# A helical minibinder against a vacuolar ATPase F subunit

A phenylalanine, set in a helix among small residues and leucines, was the only aromatic residue of the binding site on the target, the F subunit of a vacuolar H+-transporting two-sector ATPase from Pseudomonadota. The starting binder had 79 residues in three helices.

Target sequence: MQAVAFIGDELSATGFRLAGAAVFIVPPSEAGEALETARAESELVLIAAAHARTVSADLLDEALRSVRPLTVVVEDVLSRQPPPDLELEMRRALGVEIA

Starting binder sequence: SKEELKEKAFKELRENAIKAVREMVEEAKKKGEELSEEDLKEIVSFLKLFGQLEEKNSKNPKAKEIFREFKDQLISILN

Structure prediction before any mutation:
Amino acid sequence: MQAVAFIGDELSATGFRLAGAAVFIVPPSEAGEALETARAESELVLIAAAHARTVSADLLDEALRSVRPLTVVVEDVLSRQPPPDLELEMRRALGVEIA
Amino acid sequence: SKEELKEKAFKELRENAIKAVREMVEEAKKKGEELSEEDLKEIVSFLKLFGQLEEKNSKNPKAKEIFREFKDQLISILN
């Protein structure tokens, strides 16, 4: 049993893989299968919003209602413009430039 | 409860990230090198996504303090 799984694209998954999540890097069309597998193997399932949109409503509703495992939809902040002060704060904290 | 499960999972993500960053720094030291641009991007990517995930999903009143301490630990390892 894994603590956390993440379902999404490669860019978003890289950070969660660093933190030890079981990553499912799949195209959105395969998100339903990934969600079923992740729910069987993990206590918390994180699924990118783009991927969640392709999952059948019944499967997603069941996942979101479940207490064990929990499922949370993760907004894709890397494809959105983040708030300027949040991005600056993170860059200052790490001492790195983010492109 | 849902909150207890989330707190446990969030704690494990923080602890694993700290361990992974320490290992990255140790590996770079073996080579006499700084962390690669790719490694730094991985760390920043996690901080951005995890910070937003915690902000939107944690009801722990100490969540901001815990995240700040986590960031400080990572910065300490990187320096």

All structures and effects came from computational modelling and scoring of the interface, not from experiment. Each design was a single edit to the best binder so far, called the reference, and was compared with it.

## The strand patch and the middle of helix 2

The first design changed binder leucine 49 to isoleucine in helix 2, where the leucine lay against target Ser12, Phe16, Val77 and Leu78. Predicted binding was weaker. Isoleucine lost Leu78 but kept the other contacts, and its branching near the backbone may have fitted less well.

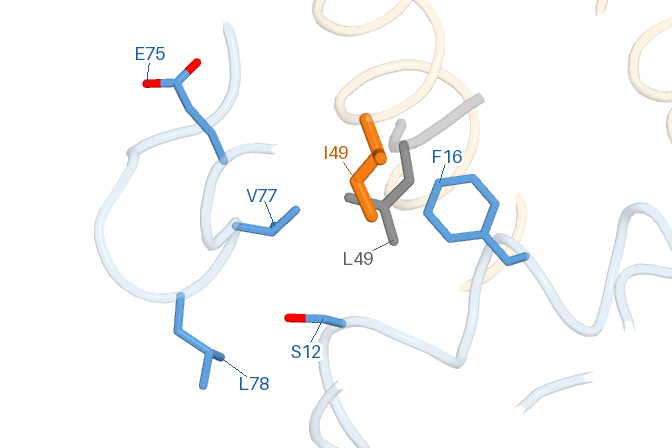
Binder leucine 49 to isoleucine near Ser12, Phe16, Val77 and Leu78, with the old side chain gray, the new one orange and target residues blue. The close-ups each come from a single predicted structure, whose polar contacts are dashed; only those that persist from model to model count as bonds in the text.

In helix 1, binder alanine 9, which touched only target Leu44, was changed to phenylalanine. This design came out far ahead in the prediction and became the reference. The ring reached target Ala3, Val4 and Glu43 as well as Leu44, probably covering a largely nonpolar patch that a methyl group had left open. Elsewhere, binder Lys2 and Ser45 gained hydrogen bonds to the target backbone.

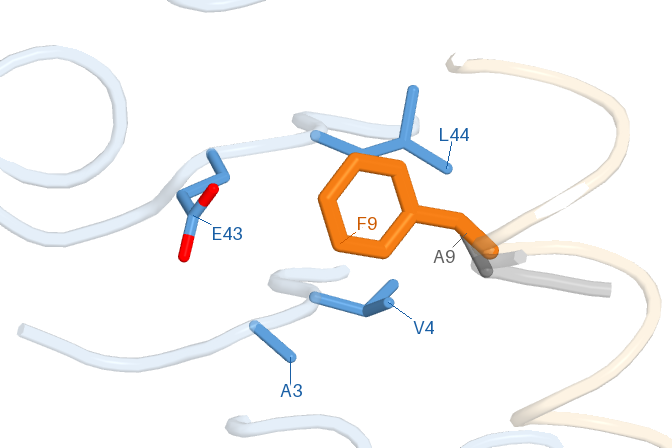
Binder alanine 9 to phenylalanine beside target Ala3, Val4, Glu43 and Leu44.

An edit of binder lysine 48 to asparagine addressed a helix 2 residue that formed a salt bridge with target Glu89. It was predicted to impair binding. Asparagine rested against target Pro82 instead, which apparently did not make up for the lost charge pair.

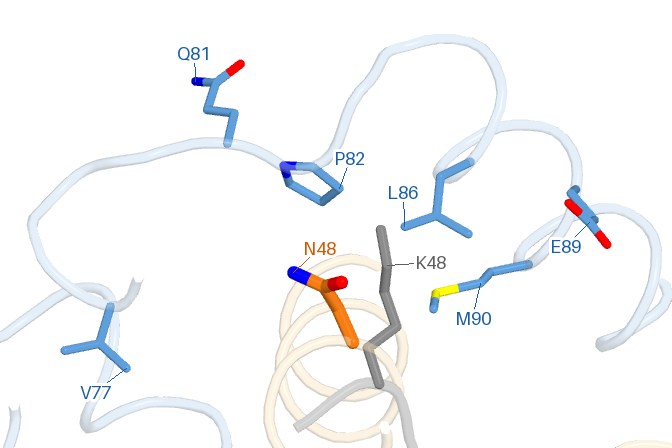
Binder lysine 48 to asparagine near target Pro82 and Glu89.

Binder leucine 13, which met target Val4 and Ala19 from helix 1, was changed to alanine. The design was far inferior by the score. No reliable binding arrangement emerged, suggesting that the leucine's nonpolar bulk helped seat the helix.

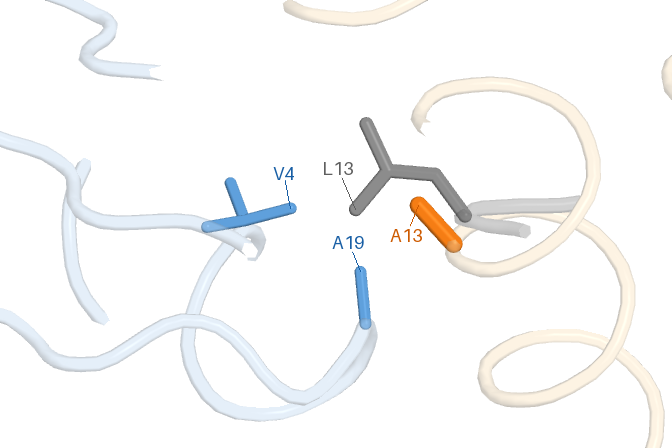
Binder leucine 13 to alanine with target Val4 and Ala19.

Another design converted binder phenylalanine 9 to methionine, at the contact with target Ala3, Val4, Glu43 and Leu44. It came out behind in the prediction. Methionine, like the original alanine, reached only Leu44, so the breadth of the ring seemed to matter more than hydrophobicity alone.

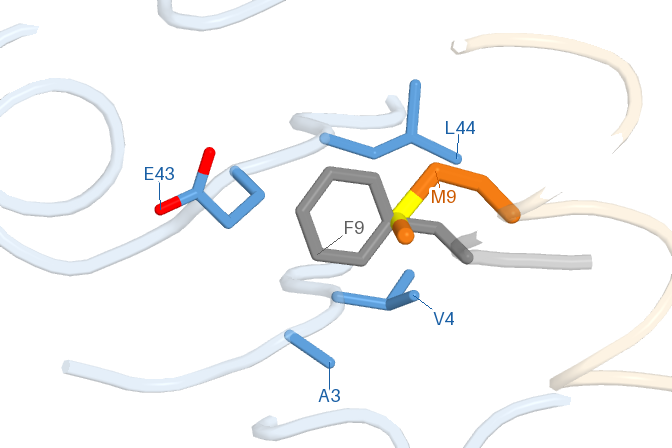
Binder phenylalanine 9 to methionine beside target Ala3, Val4, Glu43 and Leu44.

## Nonpolar contacts along helices 1 and 2

Early in helix 2, binder leucine 40 leaned on target Met90 and was changed to aspartate. The edit was predicted to be severely damaging. Aspartate only grazed target Leu94, the binder shifted, and its Phe46, Leu53 and Asn57 each lost a contact. A carboxylate probably could not sit against this oily surface without a costly loss of water.

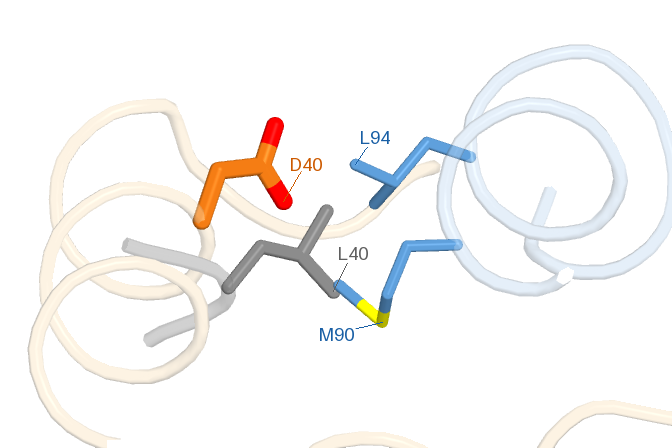
Binder leucine 40 to aspartate near target Met90 and Leu94.

The binder's contact with target Val4 and Ala19 was varied by changing leucine 13 to tyrosine. Predicted binding was much weaker. As with alanine, the complex could not be modelled with confidence; the long, rigid ring may have exceeded the available space.

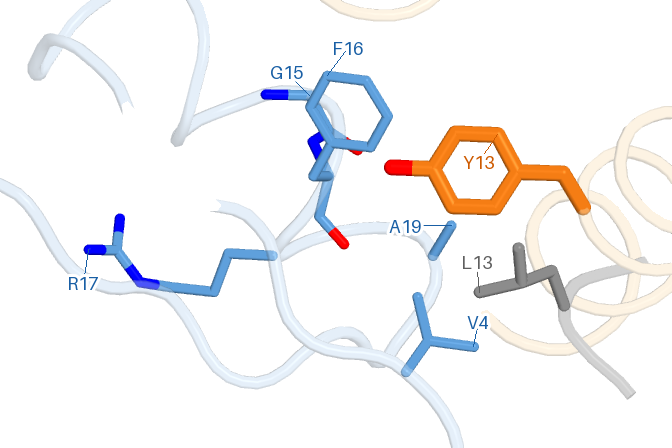
Binder leucine 13 to tyrosine near target Val4, Phe16 and Ala19.

Binder leucine 53, in helix 2 against target Phe16, Leu46 and Val72, was changed to valine. The edit was predicted to be tolerated, scoring about level, and was not retained. Valine exchanged those partners for target Val74, suggesting that this nonpolar surface could be met in more than one way.

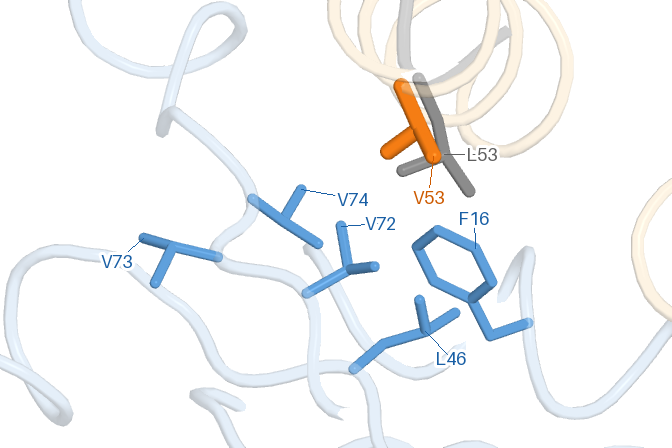
Binder leucine 53 to valine among target Phe16, Leu46, Val72 and Val74.

Binder phenylalanine 46 to tyrosine added a hydroxyl to the helix 2 ring that covered target Gly15, Phe16 and Ala19. The design came out far behind in the prediction. Tyrosine kept the same partners, so its contacts did not explain the drop. The hydroxyl may have been crowded or left without a hydrogen bond.

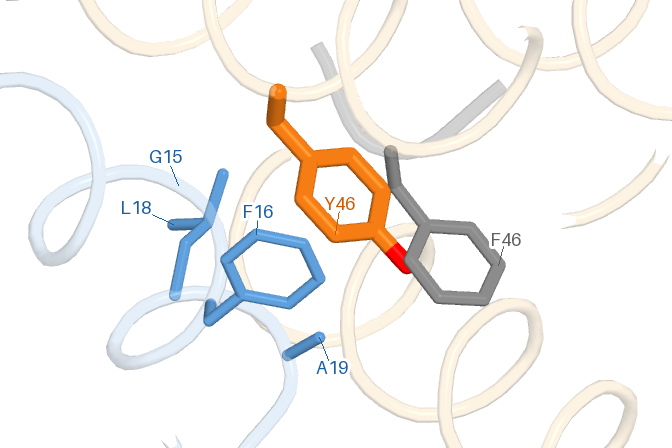
Binder phenylalanine 46 to tyrosine over target Gly15, Phe16 and Ala19.

## The surface around target Phe16

Binder leucine 49 to isoleucine was repeated in the reference carrying Phe9, where the leucine touched target Ser12 and Phe16. It was again inferior by the score. This time isoleucine added target Val77 and Leu78, so lost contacts could not account for both results. Its lower preference for helices was one possible cause.

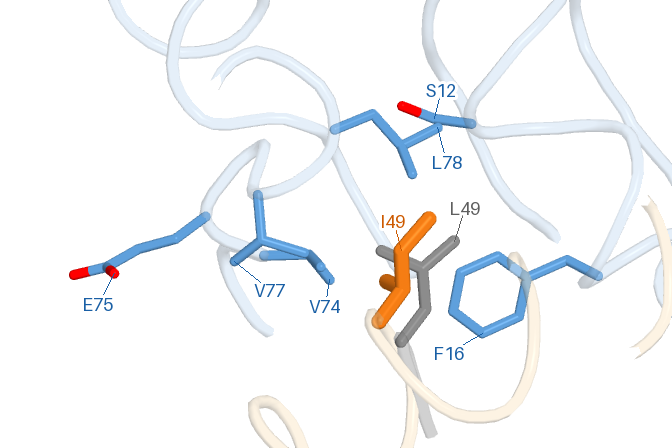
Binder leucine 49 to isoleucine with target Ser12, Phe16, Val77 and Leu78.

Farther along helix 2, binder asparagine 57 lay against target Val72 and was changed to valine. This was predicted to impair binding greatly. Valine still met Val72, and contacts were gained elsewhere, although binder Phe46 lost target Phe16. The local contact gave no clear reason for so large an effect.

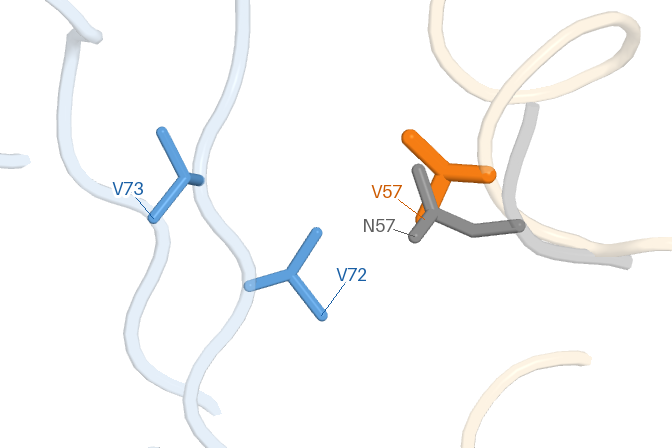
Binder asparagine 57 to valine beside target Val72 and Val73.

Binder phenylalanine 46, over target Gly15, Phe16 and Ala19, was next changed to valine. Predicted binding was far weaker. Valine touched Gly15 and Leu18 but lost Phe16 and Ala19, and binder Ser45 lost its hydrogen bond to the backbone of target Leu11. Taken with the tyrosine result, this suggested a space closely matched to an unsubstituted ring.

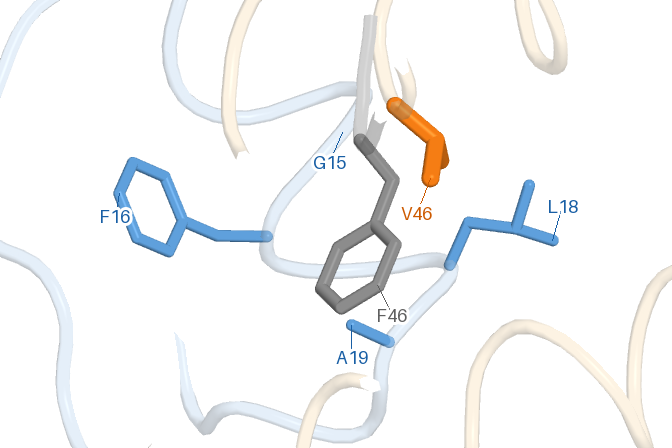
Binder phenylalanine 46 to valine near target Gly15, Phe16, Leu18 and Ala19.

Changing binder leucine 13 to lysine put a charged side chain at the contact with target Val4 and Ala19. The edit was predicted to be highly damaging. Once more, no dependable model of the complex resulted. Smaller, larger and charged replacements had all behaved alike, implying a need for a medium-sized nonpolar residue.

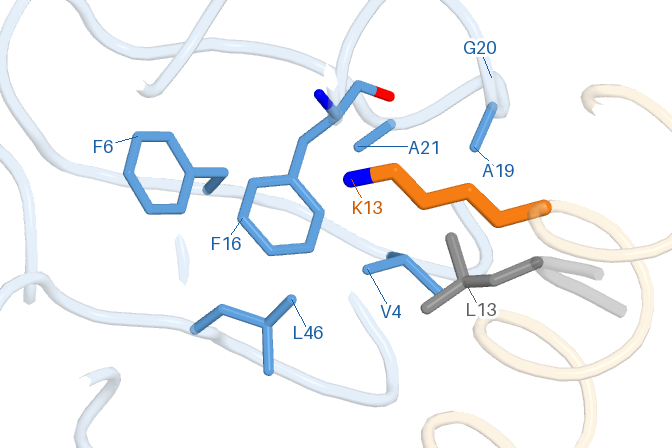
Binder leucine 13 to lysine, overlaid on the earlier design's pose, near target Val4, Phe16 and Ala19.

In helix 2, binder phenylalanine 50, which only brushed target Phe16, was changed to leucine. The design came out behind in the prediction. Leucine made no consistent target contact, while binder Met24 lost target Leu18 and binder Ser45 lost its bond to target Leu11. The ring may have served mainly to support neighbouring binder residues.

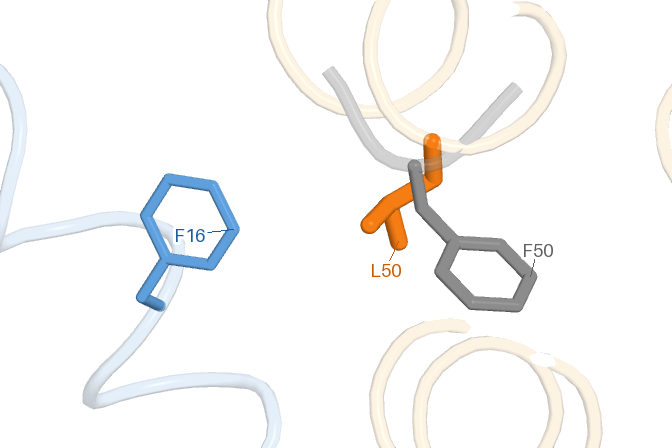
Binder phenylalanine 50 to leucine beside target Phe16.

A further edit at the contact with target Ser12 and Phe16 changed binder leucine 49 to histidine. It was predicted to improve binding, and the design became the reference. Histidine kept both partners, added target Val77 and formed a hydrogen bond with Ser12. Its ring probably suited this mixed surface by offering both packing and a polar partner, which neither leucine nor isoleucine could do.

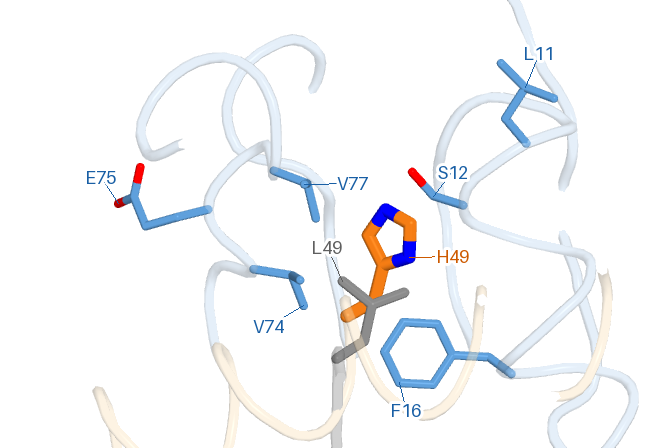
Binder leucine 49 to histidine with target Ser12, Phe16 and Val77.

## The flanks at target Leu18 and Leu94

In helix 3, binder leucine 78, resting on target Leu94, was changed to isoleucine. The design was inferior by the score. The Leu94 contact persisted, and the binder traded a salt bridge between its Glu37 and target Arg91 for one between its Lys56 and target Glu75. These changes left the cause unclear.

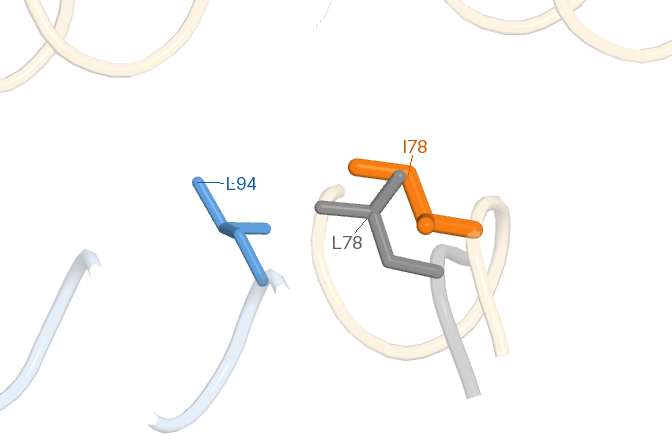
Binder leucine 78 to isoleucine against target Leu94.

Binder alanine 20 touched target Leu18 from helix 1 and was changed to asparagine. Predicted binding was essentially unchanged, and the reference stood. Asparagine formed a hydrogen bond to the Leu18 backbone, which may only have repaid the cost of removing water from its amide.

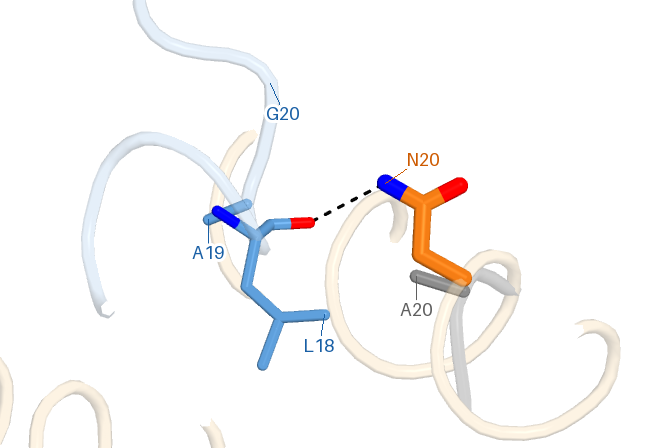
Binder alanine 20 to asparagine near target Leu18, Ala19 and Gly20.

Binder glutamate 42, a helix 2 residue in marginal contact with target Thr14, Gly15 and Leu18, was changed to alanine. The edit was predicted to be advantageous and was carried into the reference. Alanine settled against Leu18, while binder Glu37 and Leu40 gained contact with target Leu86, though some other contacts were lost. Replacing an unpaired charge with a small, helix-favoring residue plausibly allowed a closer fit.

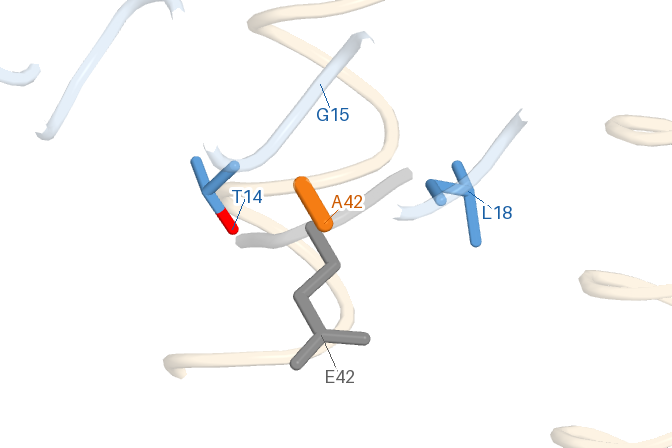
Binder glutamate 42 to alanine beside target Thr14, Gly15 and Leu18.

Binder leucine 47, in helix 2 against target Ala93 and Leu94, was changed to histidine. Predicted binding was weaker, and the edit was discarded. Histidine retained both partners and bonded to the Ala93 backbone, but binder Leu40 and Leu53 each lost a contact. This surface, more uniformly nonpolar than that facing binder His49, apparently preferred leucine.

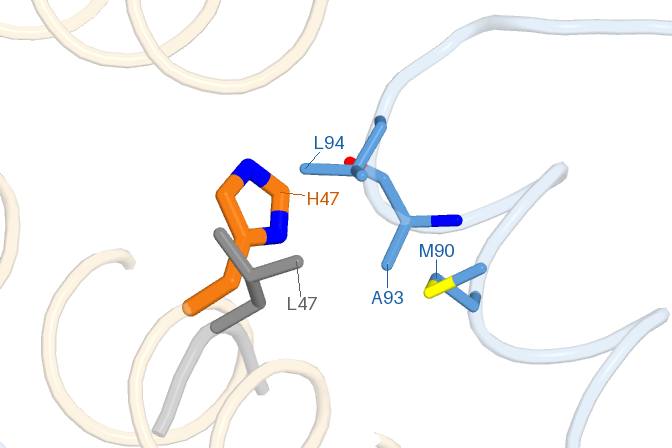
Binder leucine 47 to histidine near target Met90, Ala93 and Leu94.

## The assembled interface

The best design combined alanine 9 to phenylalanine, leucine 49 to histidine and glutamate 42 to alanine. It came out far ahead of the starting binder in the prediction, and its interface was modelled with confidence.

Final binder sequence: SKEELKEKFFKELRENAIKAVREMVEEAKKKGEELSEEDLKAIVSFLKHFGQLEEKNSKNPKAKEIFREFKDQLISILN

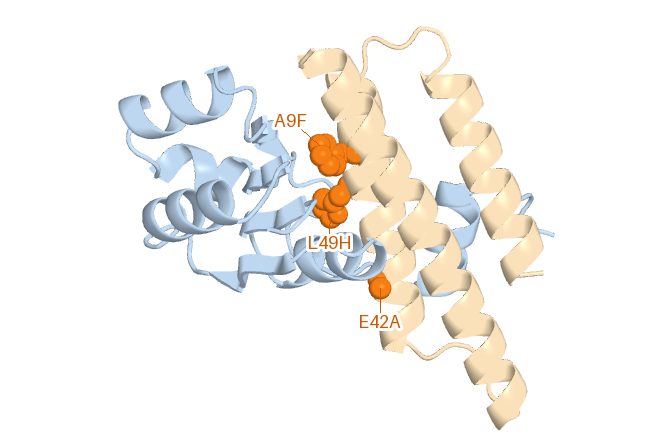
The final complex, with the target pale blue, the binder pale orange and side chains that differ from the start as orange spheres.

The predictions favored a binder with a nonpolar core of closely fitted side chains: Phe9 over the target patch at Val4 and Leu44, Leu13 against target Val4 and Ala19, and Phe46 over target Gly15, Phe16 and Ala19, with binder Phe50 nearby. They also favored leucines at binder positions 40, 47 and 78, facing the target helix that carries Met90 and Leu94.

Polar residues were preferred where the target offered a side-chain partner, with binder His49 at target Ser12 and binder Lys48 at target Glu89. Binder position 42 favored alanine over glutamate, and position 57 asparagine over valine, while positions 20 and 53 allowed some latitude. The predictions argued against charges on the nonpolar patches, against shrinking or enlarging binder Leu13 and Phe46, and against isoleucine at binder positions 49 and 78. An added backbone hydrogen bond or a longer list of contacts was not in itself enough to improve predicted binding.